The starting design is a nanobody directed at a glutaredoxin family protein from Bacillaceae. It lays its CDR3 loop along a loop of the target, while CDR1, CDR2 and several framework residues gather around a neighbouring helix.

Target sequence: MEQVTLFTITSCIDCYKMKQHLKVRNIPFVEVNVMEQPERLKDLIKVAGECQVPFLLKGKEVLFLEDLS

Starting nanobody: QVQLVESGGGLVQTGDSLRLSCAASGRIDSIDTMGWFRQAPGKERELVAAITWVDGTTYYADFAKGRFTISRDNAKNMLYLRMSSLKPEDTAVYYCAALLVFEEDGKPYMSIYWGQGTQVTVSS

Predicted starting complex, target first:
Amino acid sequence: MEQVTLFTITSCIDCYKMKQHLKVRNIPFVEVNVMEQPERLKDLIKVAGECQVPFLLKGKEVLFLEDLS
Amino acid sequence: QVQLVESGGGLVQTGDSLRLSCAASGRIDSIDTMGWFRQAPGKERELVAAITWVDGTTYYADFAKGRFTISRDNAKNMLYLRMSSLKPEDTAVYYCAALLVFEEDGKPYMSIYWGQGTQVTVSS
Repeated sequence: MEQVTLFTITSCIDCYKMKQHLKVRNIPFVEVNVMEQPERLKDLIKVAGECQVPFLLKGKEVLFLEDLS
Repeated sequence: QVQLVESGGGLVQTGDSLRLSCAASGRIDSIDTMGWFRQAPGKERELVAAITWVDGTTYYADFAKGRFTISRDNAKNMLYLRMSSLKPEDTAVYYCAALLVFEEDGKPYMSIYWGQGTQVTVSS
């Protein structure tokens, strides 16, 4: 199974809410906050265009919470 | 939207030094992090080094540690990569990248922008 990655920024209310929602649904994820760790820039190579934060990545696909039913 | 223009690439010999530059223009106030990537023929693009724009926190890939230095000049909106002790395996197209974090209609967004790349060729 491909890893679900949650992309966040610092001081983001919607990011906090998304993390709580994923935890309540027992959906495992790895959080990437590129503002705190510049090495995480490598995790954005596959991302195209402008993405509303927070967003999820699974393989090459950008996903939103509704896509994880 | 950000435009990134790399310069400073070229043909050099093993052991030489080279400084790459990247000029940023456009929505520069939204830049959070910039970095250098490289892509050799037949290989995937890989991170070389990155720097957070405001506080200057750096990262270097293992192959770059001790040989490459990333820096920025916030007043001129310039990103630099000083490469020393160059080896043939450093031959690649080097790309400047910028991560933008911005708000639109009260909602946060991020986007990554790329330059067109500059060729670095290191002969043995």

Numbering runs sequentially along each chain, not by an antibody scheme. In CDR3, Pro108 and Met110 make backbone-to-backbone hydrogen bonds with target Val53 and Cys51, respectively. Leu99, Ile112 and framework residues Phe37 and Trp114 cover the target's hydrophobic Leu41, Leu44 and Ile45. All structures and binding outcomes here are computed, not measured, and may be mistaken.

Problem: Binder Thr52 rests on target Pro38, Tyr109 lies against target Cys51 and Gln52, and Ser111 hydrogen-bonds to the backbone of target Gly49. What do Thr52→Trp, Tyr109→Trp and Ser111→Asn do together?

Solution: Predicted binding is weaker. Trp52 adds contact with target Glu36 and Trp109 with target Glu50, while Asn111 lacks the hydrogen bond. No single substitution can be blamed.

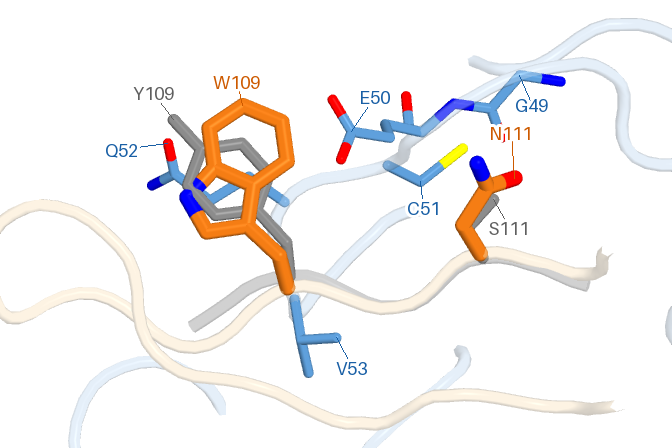
Tyr109→Trp and Ser111→Asn beside target Gly49 to Val53, with old side chains gray, new ones orange and target residues blue. Each close-up shows one of several predicted models, with close polar atoms joined by dashes; the text follows the consensus of the predictions, so the two can differ.

Problem: Phe102 in CDR3 leans on target Glu50. How does adding a hydroxyl, Phe102→Tyr, play out?

Solution: Computed binding is about level, and the parent sequence stays. Tyr102 hydrogen-bonds to Glu50, but that may merely replace bonds both groups make with water.

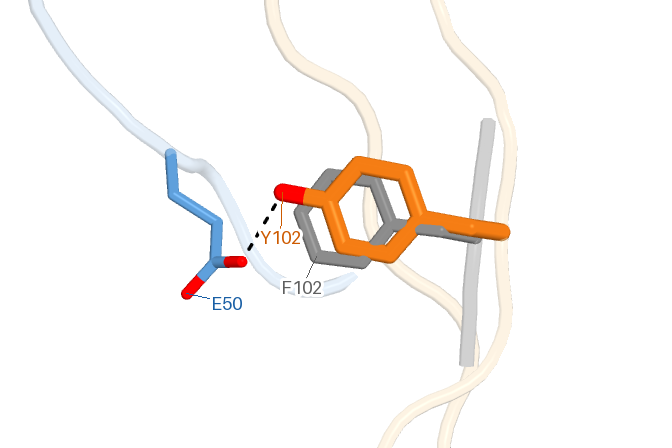
Phe102→Tyr beside target Glu50.

Problem: Tyr109→Gly removes the binder ring lying on target Cys51 and Gln52. What follows?

Solution: The modelled interaction gets weaker. Glycine hardly reaches the target, and binder Lys107 loses contact with Gln52. Lost surface and a floppier loop are both plausible causes.

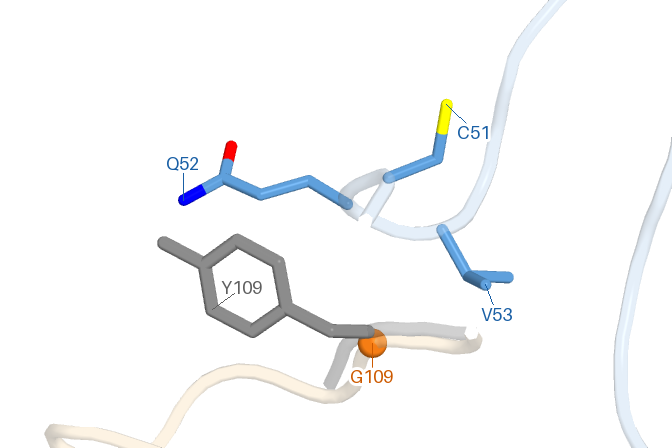
Tyr109→Gly with target Cys51, Gln52 and Val53.

Problem: Binder Pro108 nestles against target Ile9 and Val53, and Ile112 touches target Leu41. What happens with Pro108→Leu and Ile112→Lys?

Solution: Predicted affinity is far lower, and the design cannot be placed reliably on the target. Losing proline's rigidity or bringing a charge to a hydrophobic patch could each be responsible.

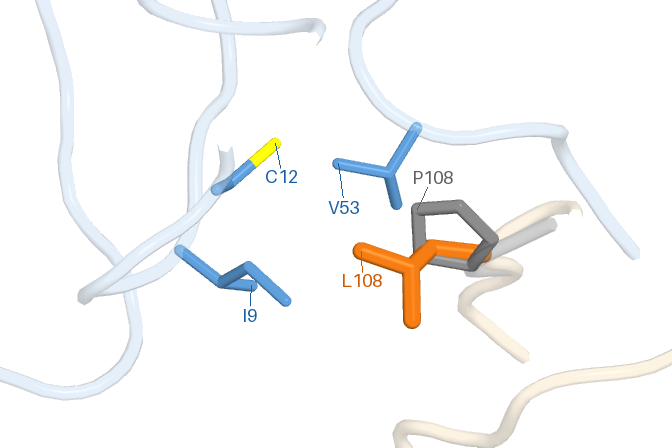
Pro108→Leu with target Ile9, Cys12 and Val53.

Problem: Ala50 in CDR2 sits on target Pro38, and Tyr109 on target Cys51 and Gln52. How does Ala50→Thr with Tyr109→Leu fare?

Solution: Computed binding goes down sharply. Leu109 keeps only Gln52. Thr50 still meets Pro38, but binder Thr57 loses that contact, and Leu99 trades target Leu44 for Leu41. Crowding in CDR2 may compound the loss of the ring.

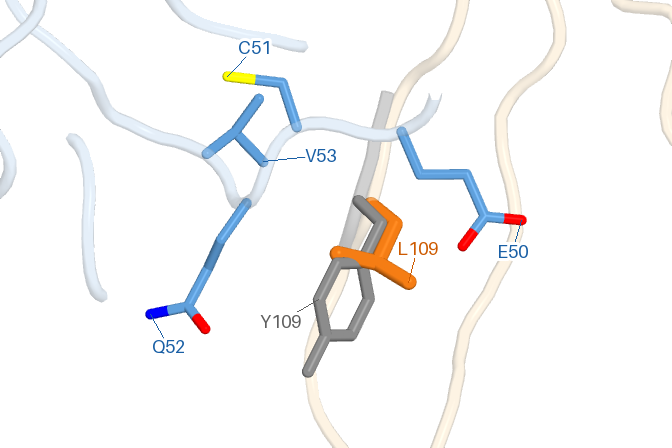
Tyr109→Leu along target Glu50 to Val53.

Problem: Tyr109→Phe takes only the hydroxyl from the side chain covering target Cys51 and Gln52. Does the prediction move?

Solution: Predicted binding is essentially unchanged, so the parent sequence keeps tyrosine. Phenylalanine touches the same residues, suggesting that the ring does the work.

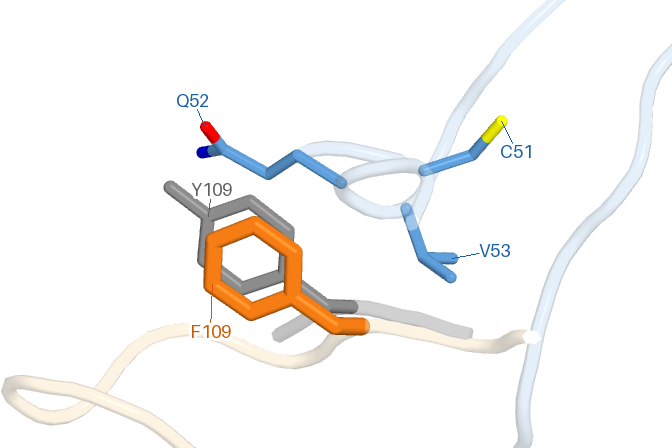
Tyr109→Phe with target Cys51, Gln52 and Val53.

Problem: Binder Met110 lies among target Leu44, Val53 and Phe55, while Ser111 bonds to target Gly49. What comes of Met110→Arg with Ser111→Thr?

Solution: This design is far inferior by the score, and no dependable binding geometry emerges. Forcing arginine's charge into a hydrophobic site is the likelier cause, though the two substitutions are not separated.

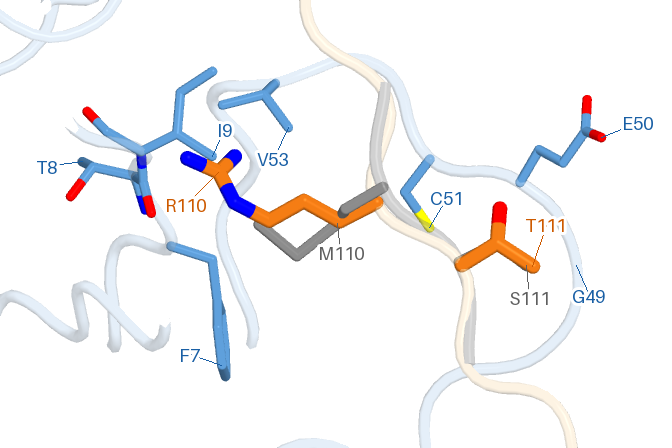
Met110→Arg and Ser111→Thr, laid onto the earlier design's pose, near target Phe7, Ile9, Glu50 and Val53.

Problem: Binder Leu99 contacts target Val34 and Leu44, Pro108 target Ile9 and Val53, and Ser111 target Gly49 and Glu50. What about Leu99→Phe, Pro108→Asp and Ser111→Asp?

Solution: Predicted affinity is lower. Phe99 adds target Leu41, and Asp108 keeps the backbone bond to Val53 but no longer nestles against it. Asp111 bonds to the backbone of Glu50 while placing two negative charges close together, a probable cost.

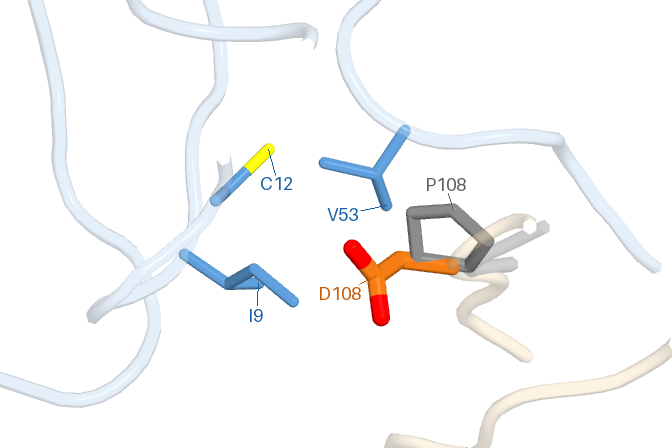
Pro108→Asp with target Ile9, Cys12 and Val53.

Problem: What does Leu99→Phe do alone, where the leucine meets target Val34 and Leu44?

Solution: Computed binding goes down. The ring reaches target Leu41, but binder Ile112 loses that contact, and Thr33 and Thr57 come off target Pro38. Despite some new contacts elsewhere, the extra bulk seems to unsettle the fit.

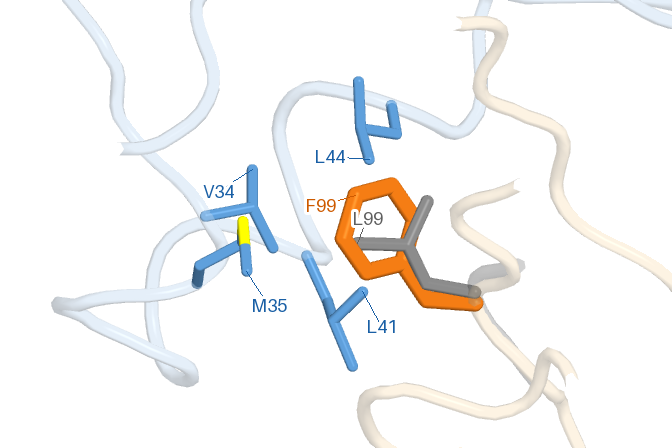
Leu99→Phe among target Val34, Met35, Leu41 and Leu44.

Problem: In CDR3, Val101 touches target Ile9, Lys107 target Gln52, and Tyr109 target Cys51 and Gln52. Where do Val101→Trp, Lys107→Leu and Tyr109→Val lead?

Solution: They give weaker predicted binding. Trp101 adds target Met35, which binder Asp32 loses, and Leu107 keeps Gln52. Val109 touches only target Glu50, so the missing ring may again contribute.

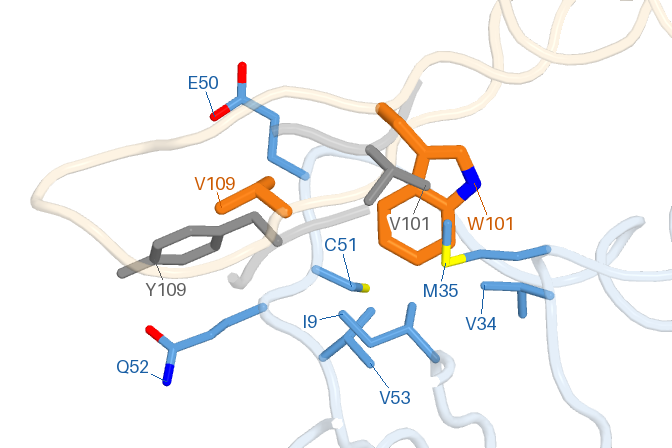
Tyr109→Val and Val101→Trp with target Ile9, Met35 and Glu50 to Val53.

Problem: Leu99→Arg puts a long, charged side chain where leucine meets target Val34 and Leu44. What is the effect?

Solution: The modelled interaction weakens. Arg99 keeps both contacts and hydrogen-bonds to the Val34 backbone, but neighbouring binder residues lose contacts with target Met35, Ile9 and Gly49. The new bond probably cannot pay for added size and charge in greasy surroundings.

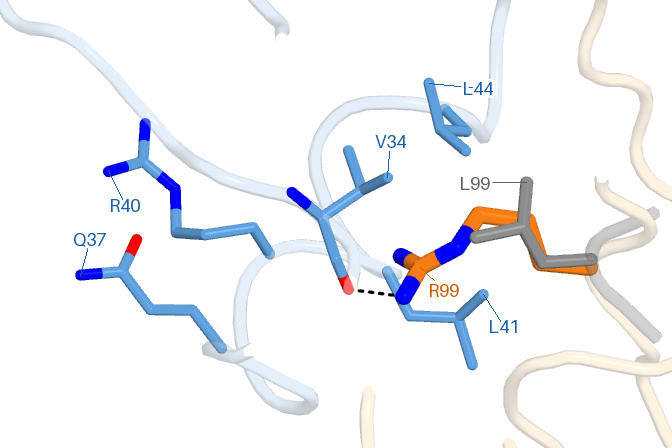
Leu99→Arg near target Val34, Leu41 and Leu44.

Problem: Binder Ser111 bonds to the backbone of target Gly49 and touches target Glu50. What happens when Ser111→Ala removes its hydroxyl?

Solution: Predicted binding is stronger, and this becomes the parent sequence. Ala111 gives up the bond but stays against Glu50. Binder Tyr113 now hydrogen-bonds to Glu50, and binder Glu104 no longer sits close to that like charge. These shifts may outweigh the lost bond and Val101's lost contact with target Ile9.

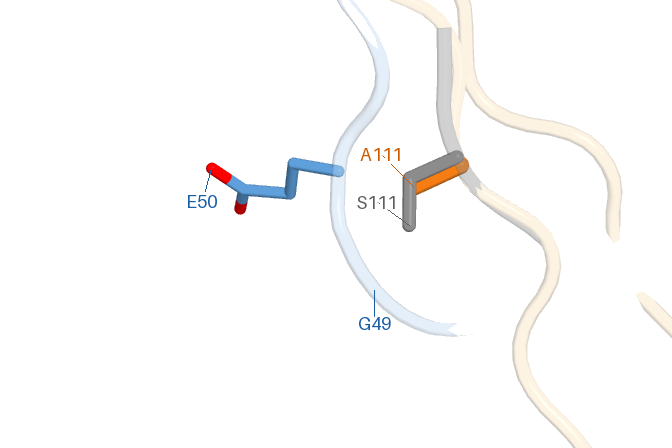
Ser111→Ala beside target Gly49 and Glu50.

Problem: In the new parent sequence, Tyr109 still covers target Cys51 and Gln52. How does Tyr109→Ala compare?

Solution: It is inferior by the score. Alanine only grazes the target loop, and binder Lys107 again loses Gln52. Since alanine is less flexible than glycine, the missing ring looks like the shared cause.

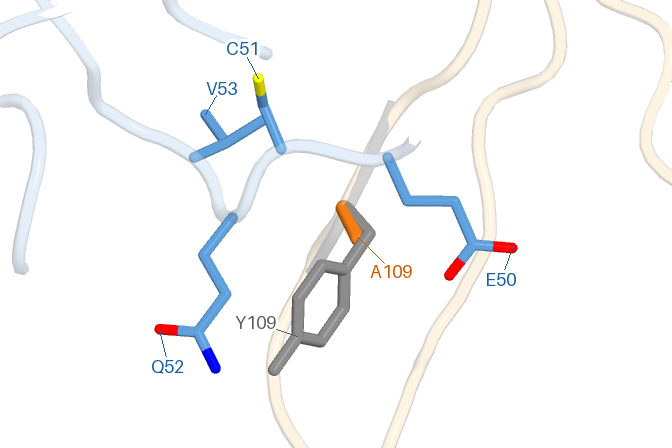
Tyr109→Ala along target Glu50 to Val53.

Problem: Binder Tyr113 hydrogen-bonds to target Glu50. What does another polar side chain, Tyr113→Asn, do there?

Solution: Predicted affinity drops. Asn113 makes no consistent contact with the target, presumably because it is too short to reach.

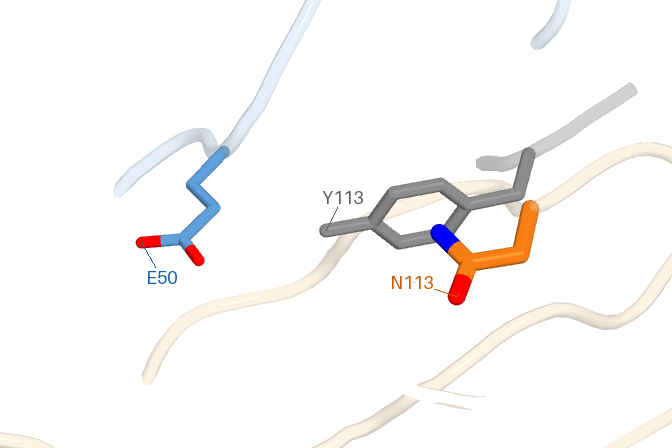
Tyr113→Asn with target Glu50.

Problem: Thr33 in CDR1 touches target Pro38, while Lys107 and Ala111 meet target Gln52 and Glu50, respectively. What results from Thr33→Pro, Lys107→Arg and Ala111→Arg?

Solution: Computed binding goes down. Pro33 adds target Leu41 and Arg111 adds target Gly49, but Arg107 only brushes target Asp14 and Gln52, and binder Tyr113 loses its hydrogen bond. The contacts do not single out a cause.

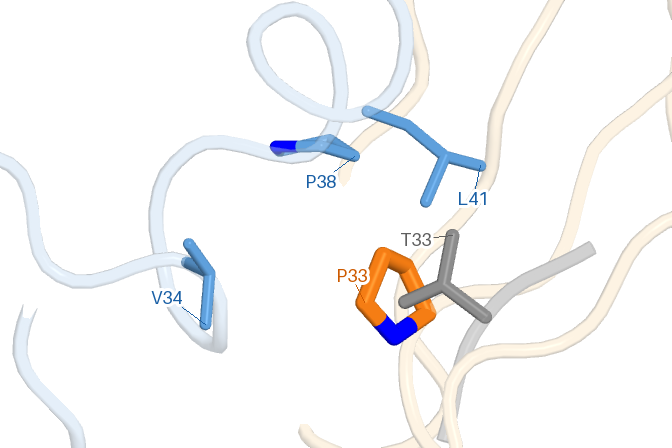
Thr33→Pro with target Val34, Pro38 and Leu41.

Problem: In the parent sequence, Asp32 and Val101 both touch target Met35, and Ala111 touches target Glu50. What results from Asp32→His, Val101→Ile and Ala111→Arg?

Solution: The modelled interaction gets stronger, and all three substitutions carry forward. His32 and Ile101 remain on Met35, Arg111 spans target Gly49 and Glu50, and Leu99 gains target Leu41, although Tyr113 loses its bond. Better cover for Met35 or positive charge near Glu50 may help, but Arg111 also appears in the preceding design and cannot take the credit alone.

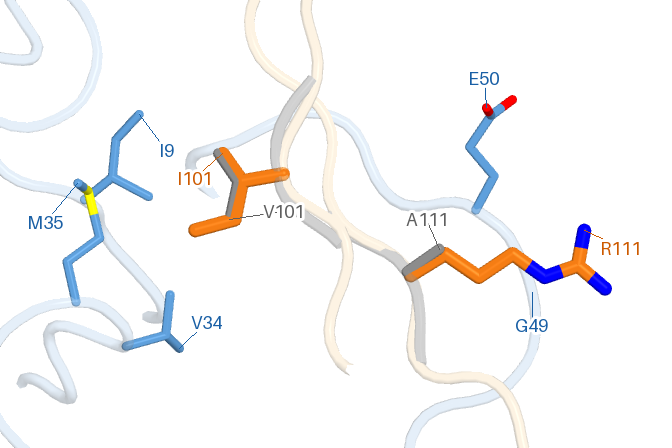
Val101→Ile and Ala111→Arg with target Ile9, Val34, Met35, Gly49 and Glu50.

Problem: Binder Thr57 rests on target Pro38, and Ile112 now only skims target Leu41, Leu44 and Val47. How do Thr57→Ile and Ile112→Leu fare?

Solution: Predicted affinity holds about steady, and neither is kept. Ile57 stays on Pro38 and Leu112 settles against Leu44, suggesting some tolerance at these positions.

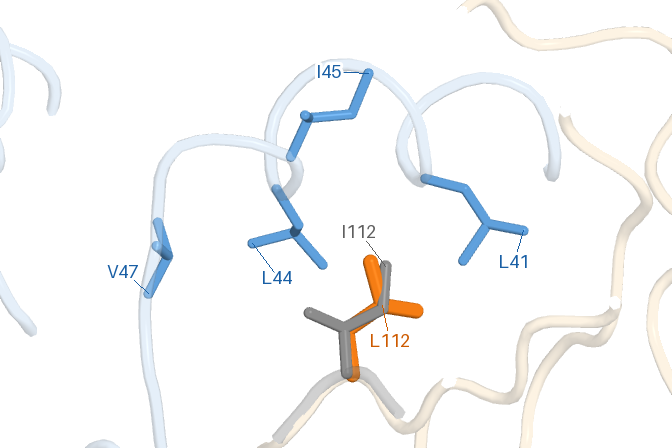
Ile112→Leu near target Leu41, Leu44, Ile45 and Val47.

Problem: Binder Phe102 leans on target Glu50, and in this parent sequence Glu104 lies near that same acid. What do Phe102→Trp and Glu104→Arg bring?

Solution: Computed binding goes up, and both are kept. Trp102 lies against Glu50, and Arg104 forms a salt bridge with it. Turning repulsion into attraction is a likely reason, though the larger ring's share is unknown.

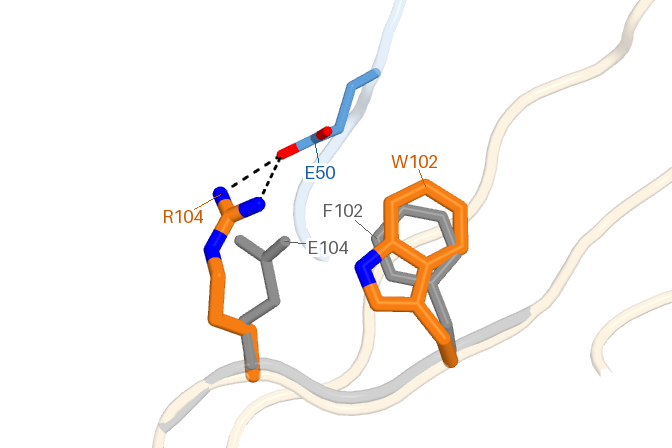
Phe102→Trp and Glu104→Arg around target Glu50.

That design is the best overall, with far stronger predicted binding than the start and a confidently modelled interface. It carries Asp32→His, Val101→Ile, Phe102→Trp, Glu104→Arg and, by way of alanine, Ser111→Arg.

Final nanobody: QVQLVESGGGLVQTGDSLRLSCAASGRIDSIHTMGWFRQAPGKERELVAAITWVDGTTYYADFAKGRFTISRDNAKNMLYLRMSSLKPEDTAVYYCAALLIWERDGKPYMRIYWGQGTQVTVSS

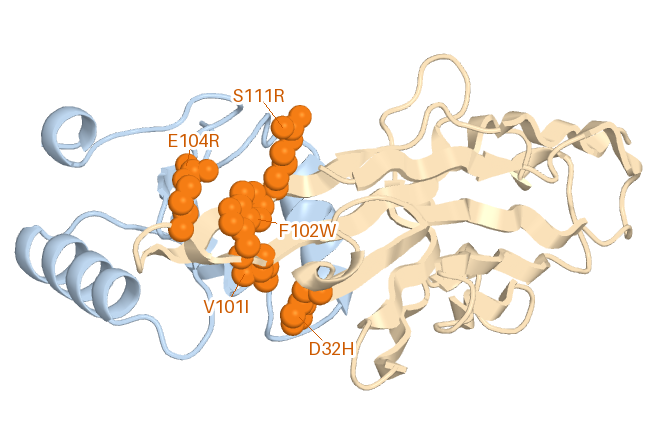
The whole final complex, with the target pale blue, the binder pale orange and side chains that differ from the start as orange spheres.

The predictions favor a binder that preserves the CDR3 stretch paired with the target's backbone: Pro108 against target Ile9 and Val53, tyrosine or phenylalanine at 109 over target Cys51 and Gln52, and hydrophobic Met110 against target Val53 and Phe55. The evidence for 108 and 110 comes only from combined substitutions. Leucine at 99 suits the target's hydrophobic helix face, and the best design keeps small alanine and threonine side chains around target Pro38, with His32 and Ile101 on target Met35.

Around target Glu50, the predictions favor an aromatic ring at binder position 102 together with arginine at 104, and alanine or, in the right company, arginine at 111. They argue against acidic side chains near Glu50, stripping the ring from 109, adding bulk at 99, and placing charges on the target's hydrophobic patch.